The target is a DUF1090 family protein from Alteromonas.

Target sequence: MNKTTISLFLFLVSTTTLAKDSFTPSDYACAGIEKRIDHINSRMRAGYSTKEGERLKQELRALKKQRDMCKKKGFAV

Starting nanobody, numbered sequentially rather than by an antibody scheme: QLQLQESGPGLVKPSETLSLTCTVSGGSISSSSYYWGWIRQPPGKGLEWIGDIDGEGYTIYNPSLENRVTISVDTSKNQFSLKLSSVTAADTAVYYCARIPPLGIGAILGAVRGQGTLVTVSS

Predicted structure:
């Protein structure tokens, strides 16, 4: 009975997911960042392939930036 | 496509253990660099990350809950689970399982979540 309209707007949503790399501090977003950093450091000490090492280093850099942003806004990490 | 579905009791008595299972279809838990996690939302409140487990079995937990939480994986069933012990009314919430991308916890907006299941803690 009711129509369902498909629009190009749905395809634009998929392209905006790449722009969602920005981080907004909050209690939710900041919780556990320190634990995640500890986990990545532990994995790096245990050994890894070259590709895995590059991914872990990229993740670690992102987490450290997010931690700094969380601390500036006063959220627990 | 990738789908996550929560299952488990909707009513849990105070002091008991809340136990939920997430069944994953359209993707494999053991073959990725994603994290597999639990998030909850108490009525009228914001989302709270509970914890997650990676494909190698390493867990990380929200420090506010870590002494009560266990997350585990069963690769043969492509499932992961949550146990939250010693529950109180404060643990009443909608619980979601999620696939969390590896680029930091704050990127949970890129997570694929289940539909959610309400768990009520009540006598």
């Amino acid at each position: 009975m009711n129509k369902t309209t498909i629009s190009l707007f749905l395809f634009l949503v998929s392209t905006t997911t790449l722009a969602k790399d920005s981080f907004t501090p909050s209690d939710y977003a900041c919780a556990g960042i320190e634990k995640r950093i500890d986990h990545i450091n532990s994995r790096m000490r245990a050994g890894y392939s070259t590709k895995e090492g590059e991914r872990l280093k990229q993740e670690l850099r992102a987490l450290k930036k997010q931690r700094d942003m969380c601390k500036k806004k006063g959220f627990a990490v | 496509q990738l789908q996550l579905q929560e299952s488990g009791p909707g009513l849990v008595k105070p002091s008991e253990t809340l136990s939920l299972t997430c069944t994953v279809s359209g993707g494999s838990i053991s073959s990725s660099s994603y994290y597999w996690g639990w998030i909850r939302q108490p009525p009228g409140k914001g989302l709270e990350w509970i914890g997650d487990i990676d494909g190698e079995g390493y867990t990380i937990y929200n420090p506010s809950l870590e002494n009560r939480v266990t997350i585990s994986v069963d690769t043969s069933k492509n499932q992961f689970s949550l146990k939250l012990s010693s529950v109180t009314a404060a643990d009443t919430a909608v619980y979601y399982c999620a696939r969390i991308p590896p680029l930091g916890i704050g990127a949970i907006l890129g997570a694929v979540r289940g539909q959610g299941t309400l768990v009520t803690v009540s006598s």

All structures and outcomes here are computational predictions, with no lab measurement behind them.

## Step 1: positions 60 and 108

The binder substitutions are I60->W in CDR2 and I108->L in CDR3. I60 lies against target K35, R36 and H39, and I108 against target Y28. Predicted affinity falls, so the starting design remains the parent sequence. The variant cannot be placed reliably on the target. Tryptophan may be too bulky for this helix face, but its effect is not isolated.

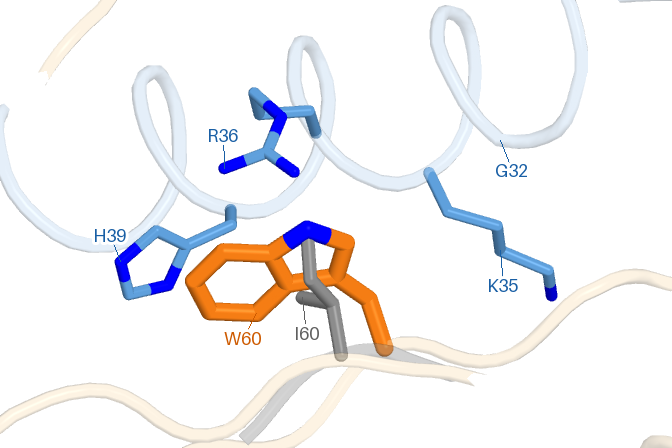
I60->W near target G32, K35, R36 and H39, with the old side chain gray, the new one orange and target residues blue. Only one of the repeated predictions is pictured each time, with dashes for its possible hydrogen bonds; the text follows the consensus of the predictions, so the two can differ.

## Step 2: positions 35 and 102

Y35->S in CDR1 comes with P102->A in CDR3. Y35 touches target R36 and hydrogen-bonds to E59, while P102 only grazes target R55 and E59. The variant scores about level with the parent sequence and is not kept. Neither small residue holds a contact, and the binder shifts, losing some packing but also separating its E56 from the like-charged target E52. These effects may offset each other.

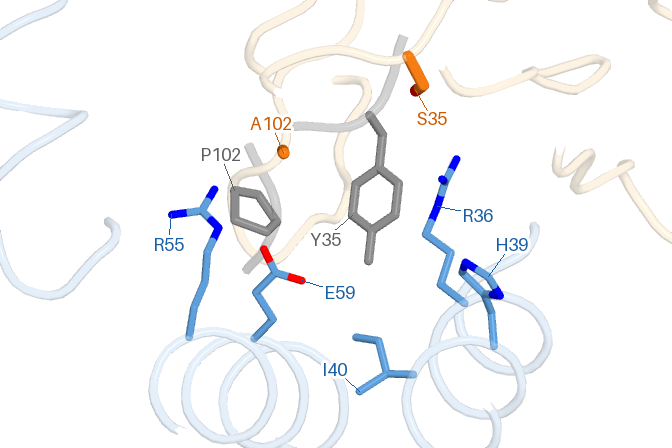
Y35->S and P102->A with target R36, H39, I40, R55 and E59.

## Step 3: positions 102 and 103

Next are P102->R and L103->I in CDR3, where P102 skims target R55 and E59 and L103 hardly reaches target Q66. The modelled interface improves, and both substitutions enter the parent sequence.

R102 rests against target E59 and forms a salt bridge with it. I103 packs against target E59 and A62, with a backbone hydrogen bond to Q66, although binder I105 leaves target R36. Charge pairing and closer packing probably turn a loose stretch of loop into an anchor.

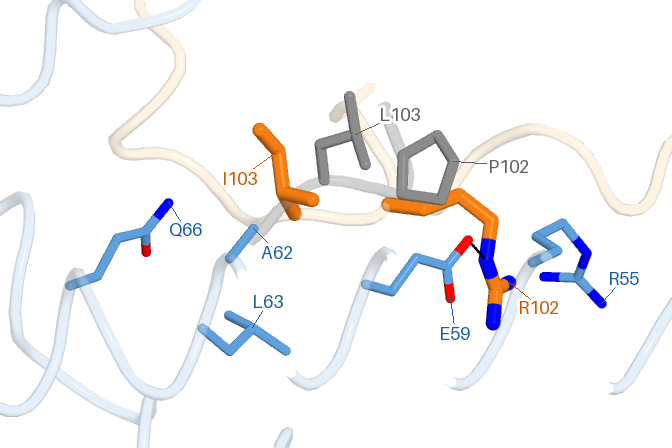
P102->R and L103->I with target R55, E59, A62, L63 and Q66.

## Step 4: positions 58 and 102

Y58->F removes the hydroxyl from a CDR2 ring lying on target H39, and R102->P replaces the arginine paired with target E59. This is expected to reduce affinity, and neither is kept. F58 still meets H39, and binder D54 gains a hydrogen bond to it, but P102 scarcely touches E59. The lost salt bridge is the likelier cause.

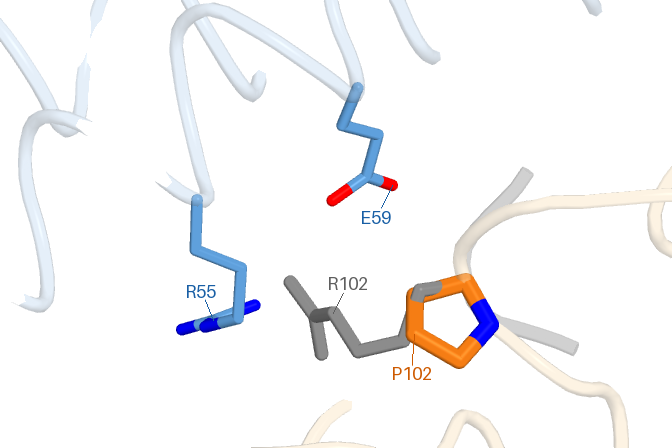
R102->P beside target R55 and E59.

## Step 5: positions 103 and 104

I103->N is paired with G104->S. I103 contacts target E59, A62 and Q66, while G104 brushes target R36. Predicted affinity falls sharply, and the parent sequence stands. N103 has no stable contact, though S104 makes a backbone hydrogen bond to Q66 and binder I105 reaches target F23. Those gains may not repay the lost hydrophobic packing, or the loop may need glycine's flexibility.

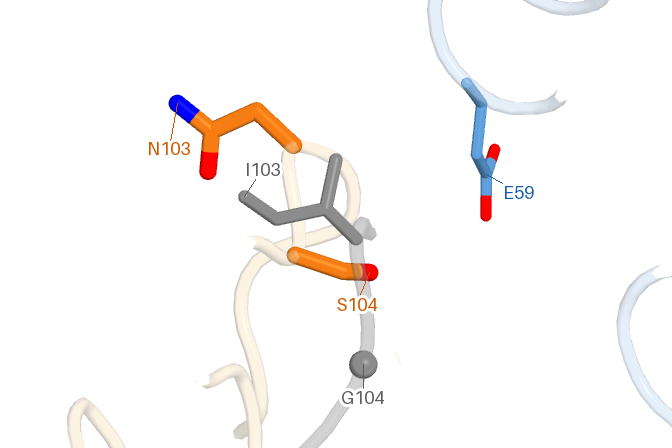
I103->N and G104->S near target E59, with the old binder overlaid on the new pose.

## Step 6: positions 61 and 106

Y61->D in CDR2 and G106->F in CDR3 alter residues with only glancing contacts: Y61 with target K35, and G106 with target S22, F23 and A29. The variant scores far below the parent sequence and is dropped. D61 stays marginal, while F106 settles on target Y28 and binder I103 loses its packing against target E59. A large ring in place of glycine may distort CDR3, though the aspartate could also contribute.

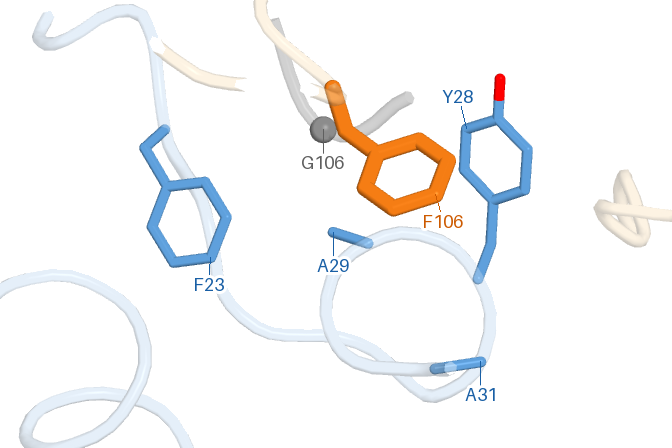
G106->F among target F23, Y28, A29 and A31.

## Step 7: positions 60 and 103

I60->W returns, now with I103->D. I60 sits on target K35, R36 and H39, and I103 engages target E59, A62 and Q66. The result is expected to be a much weaker binder and is discarded. No dependable pose emerges, so contacts cannot explain it. Plausibly, aspartate is repelled by E59, adding to any crowding from tryptophan.

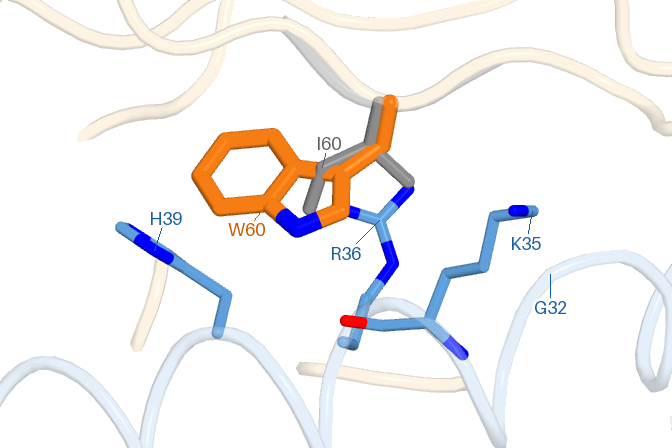
I60->W overlaid on the earlier design's pose, with target G32, K35, R36 and H39.

## Step 8: position 56

E56->F replaces a CDR2 glutamate that forms a salt bridge with target R43. Predicted affinity is essentially unchanged, and the parent sequence keeps E56. The phenylalanine lies against R43, and binder R102 gains a salt bridge to target E52. Aromatic rings pair well with arginine, so the new contacts may roughly replace the old one.

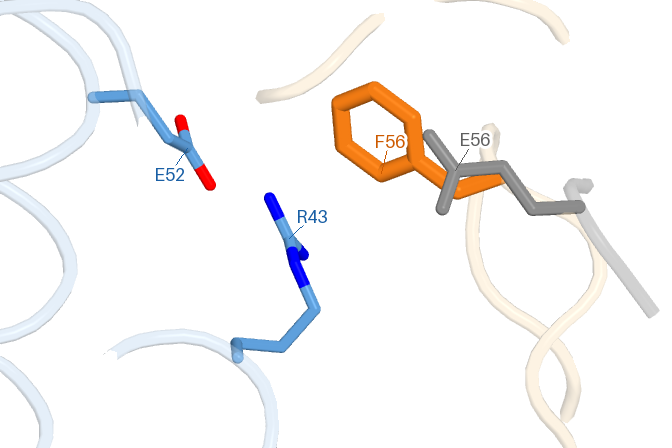
E56->F beside target R43 and E52.

## Step 9: positions 52 and 102

D52->W in CDR2 and R102->Q in CDR3 change the salt-bridge partners of target R36 and E59, respectively. The modelled interface deteriorates severely, and neither is carried forward. The binder's placement becomes too uncertain to read contacts from. Losing both charge pairs is a reasonable explanation, though tryptophan's bulk may matter too.

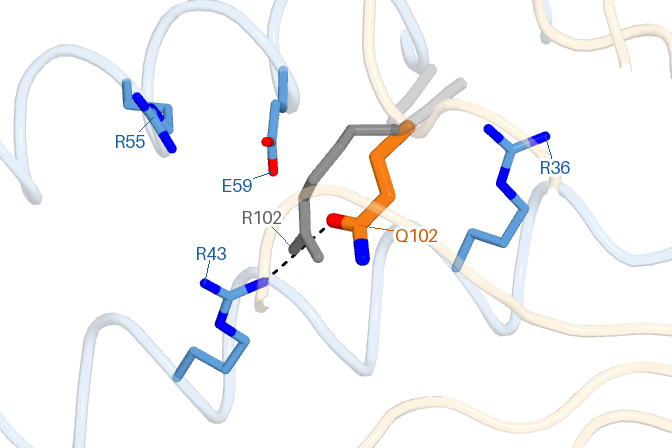
R102->Q with target R36, R43, R55 and E59.

## Step 10: positions 55 and 108

G55->H in CDR2 accompanies I108->L. Neither old residue holds a steady target contact in the current parent sequence. Predicted affinity rises, and both substitutions are adopted.

L108 packs against target Y28 and A31 and makes a backbone hydrogen bond to Y28. Binder D54 also gains a hydrogen bond to target H39, and binder A107 meets target R36. H55 finds no lasting partner, so leucine's different branching may be what seats the loop, though an indirect effect of histidine is possible. This also points toward tryptophan as the problem in step 1.

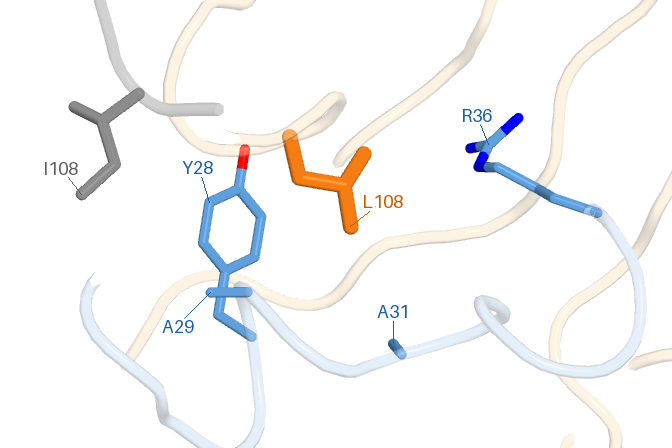
I108->L with target Y28, A29, A31 and R36, the old binder overlaid on the new pose.

## Step 11: positions 56 and 103

E56->D shortens the side chain paired with target R43, and I103->N replaces one now resting on target Q58 and E59. The pair is expected to reduce affinity greatly and is not kept. The binder shifts, leaving D56 barely at R43 and N103 grazing target A62 and Q66. Binder R102 and L109 lose packing on target E59 and A29, respectively. As in step 5, asparagine seems a poor stand-in for isoleucine, though neither step tests it alone.

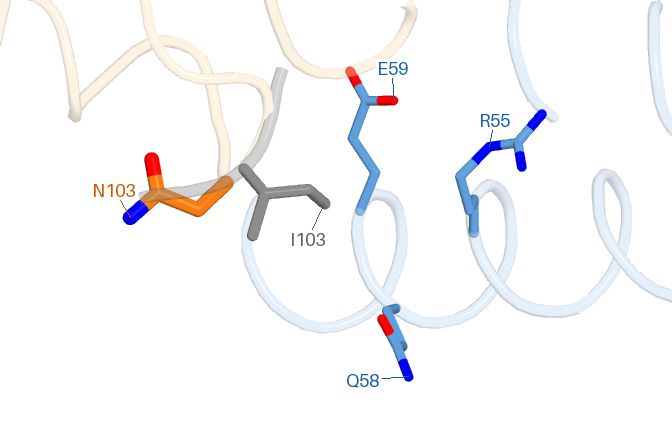
I103->N near target R55, Q58 and E59.

## Step 12: position 109

L109->P changes a CDR3 leucine that lies against target F23 and A29. Predicted affinity falls steeply, so L109 stays. P109 makes no consistent contact. Proline has less reach, restricts the backbone and lacks an amide hydrogen, any of which could keep this part of the loop off the target.

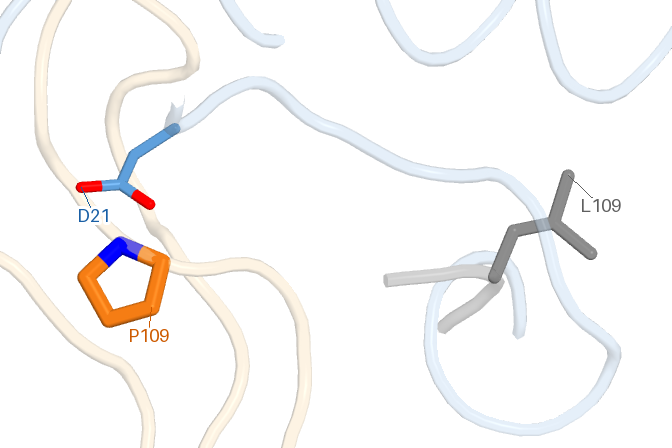
L109->P near target D21, with the old binder overlaid on the new pose.

## Step 13: positions 103 and 109

I103->F and L109->E replace the residues on target Q58 and E59 and on target F23 and A29, respectively. The variant scores below the parent sequence and is set aside. F103 finds no stable contact, whereas E109 preserves leucine's packing and adds a hydrogen bond to the backbone of target T24. A poorly fitting ring at 103 looks the likelier cause, although the new charge could also carry a cost.

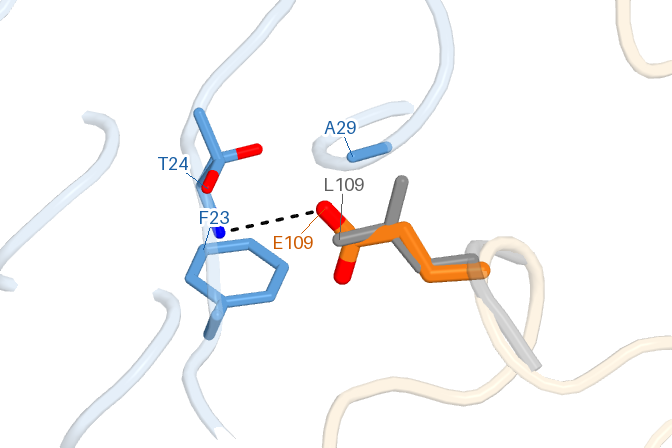
L109->E with target F23, T24 and A29.

## Step 14: positions 35 and 107

Y35->W is combined with A107->G. Y35 packs against and hydrogen-bonds to target E59, and A107 touches target R36. The modelled interface deteriorates, and the parent sequence is unchanged. W35 lies on target H39 instead, binder D54 loses its hydrogen bond to that histidine, and G107 only brushes target Q66. Binder W49 and L109 gain packing on target Y28, apparently too little to replace the hydrogen bonds and alanine's contact.

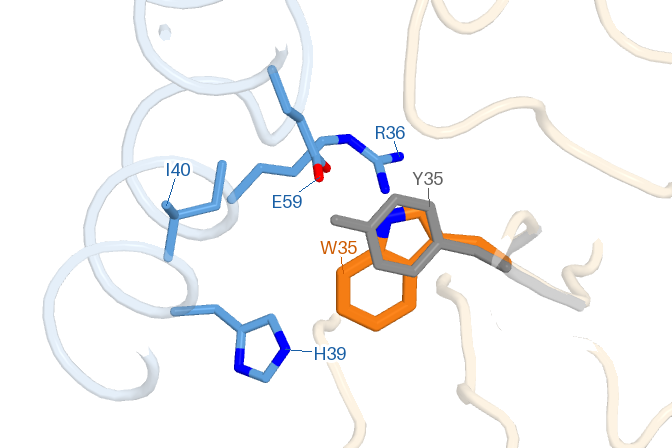
Y35->W with target R36, H39, I40 and E59.

## Step 15: position 109

L109->Q is a lone substitution of the leucine on target F23 and A29. It is expected to enhance affinity and joins the parent sequence.

Q109 packs against target K20 and F23 and hydrogen-bonds to the backbone of target S22 and T24. Loops often leave backbone groups free, and glutamine's amide can both donate and accept hydrogen bonds. That probably explains its fit: leucine and proline side chains do neither, and glutamate only accepts.

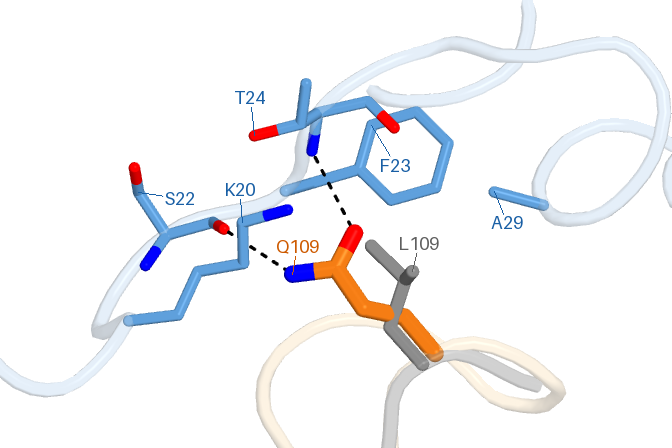
L109->Q with target K20, S22, F23, T24 and A29.

## Step 16: positions 104 and 107

G104->T and A107->Y enlarge two CDR3 residues. G104 lightly touches target Q66, and A107 sits on target R36. Predicted affinity falls, and neither is retained.

T104 remains peripheral, while Y107 packs against target R36 and L63 and hydrogen-bonds to E59. Binder I60, R102 and I103 also gain contacts, but L108 loses target A31 and Q109 loses target K20. The added bulk may unseat that end of the loop, so new contacts need not mean a better fit.

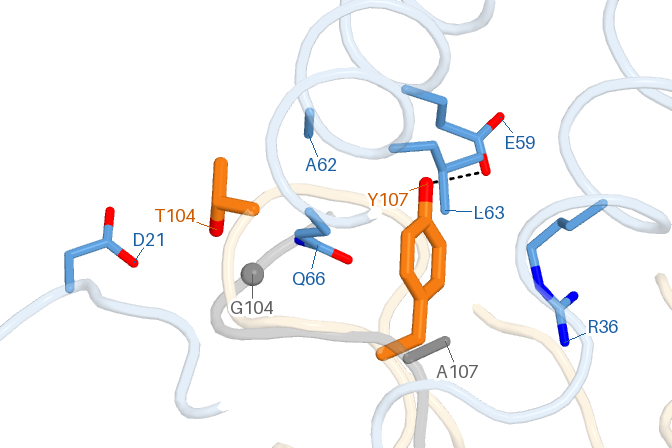
G104->T and A107->Y with target D21, R36, E59, A62, L63 and Q66.

## What the predictions favor

The best design comes from step 15. It carries G55->H, P102->R, L103->I, I108->L and L109->Q, and is expected to be a much stronger binder than the start.

Final sequence: QLQLQESGPGLVKPSETLSLTCTVSGGSISSSSYYWGWIRQPPGKGLEWIGDIDHEGYTIYNPSLENRVTISVDTSKNQFSLKLSSVTAADTAVYYCARIPRIGIGALQGAVRGQGTLVTVSS

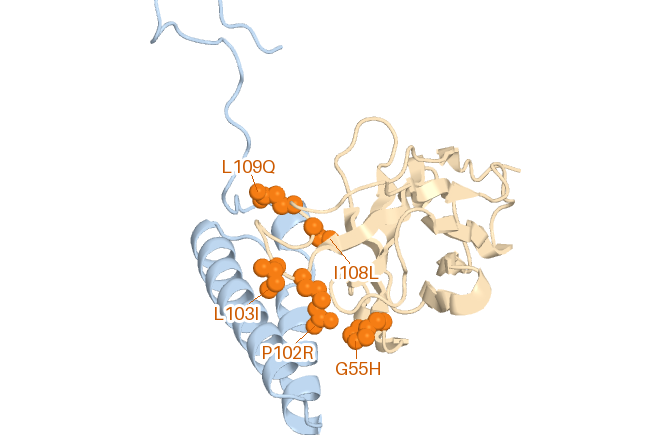
The final complex, with the target pale blue, the binder pale orange and side chains that differ from the start as orange spheres.

In this confidently modelled interface, CDR2 and the framework match the target's basic helix face. Binder D52, E56 and E66 pair with target R36, R43 and K35, while binder D54 and Y58 meet target H39 and binder I60 lies across K35 and R36. Hydrophobic binder residues I39, L47 and W49 cover target Y28, A31 and G32.

In CDR3, the predictions favor arginine at 102 for target E59, isoleucine at 103 to pack beside it, leucine at 108 for target Y28 and A31, and glutamine at 109 for the target's loop backbone. Only glutamine's benefit is shown by a single substitution. Binder position 56 tolerates phenylalanine, and Y35 appears replaceable by serine, at least alongside A102 in the starting design.

The predictions disfavor proline at 109. On the less direct evidence of paired substitutions, they also favor keeping binder G104, G106 and A107, preserving the salt bridges from 52 and 102, and avoiding polar or aromatic residues at 103 and tryptophan at 35, 52 or 60.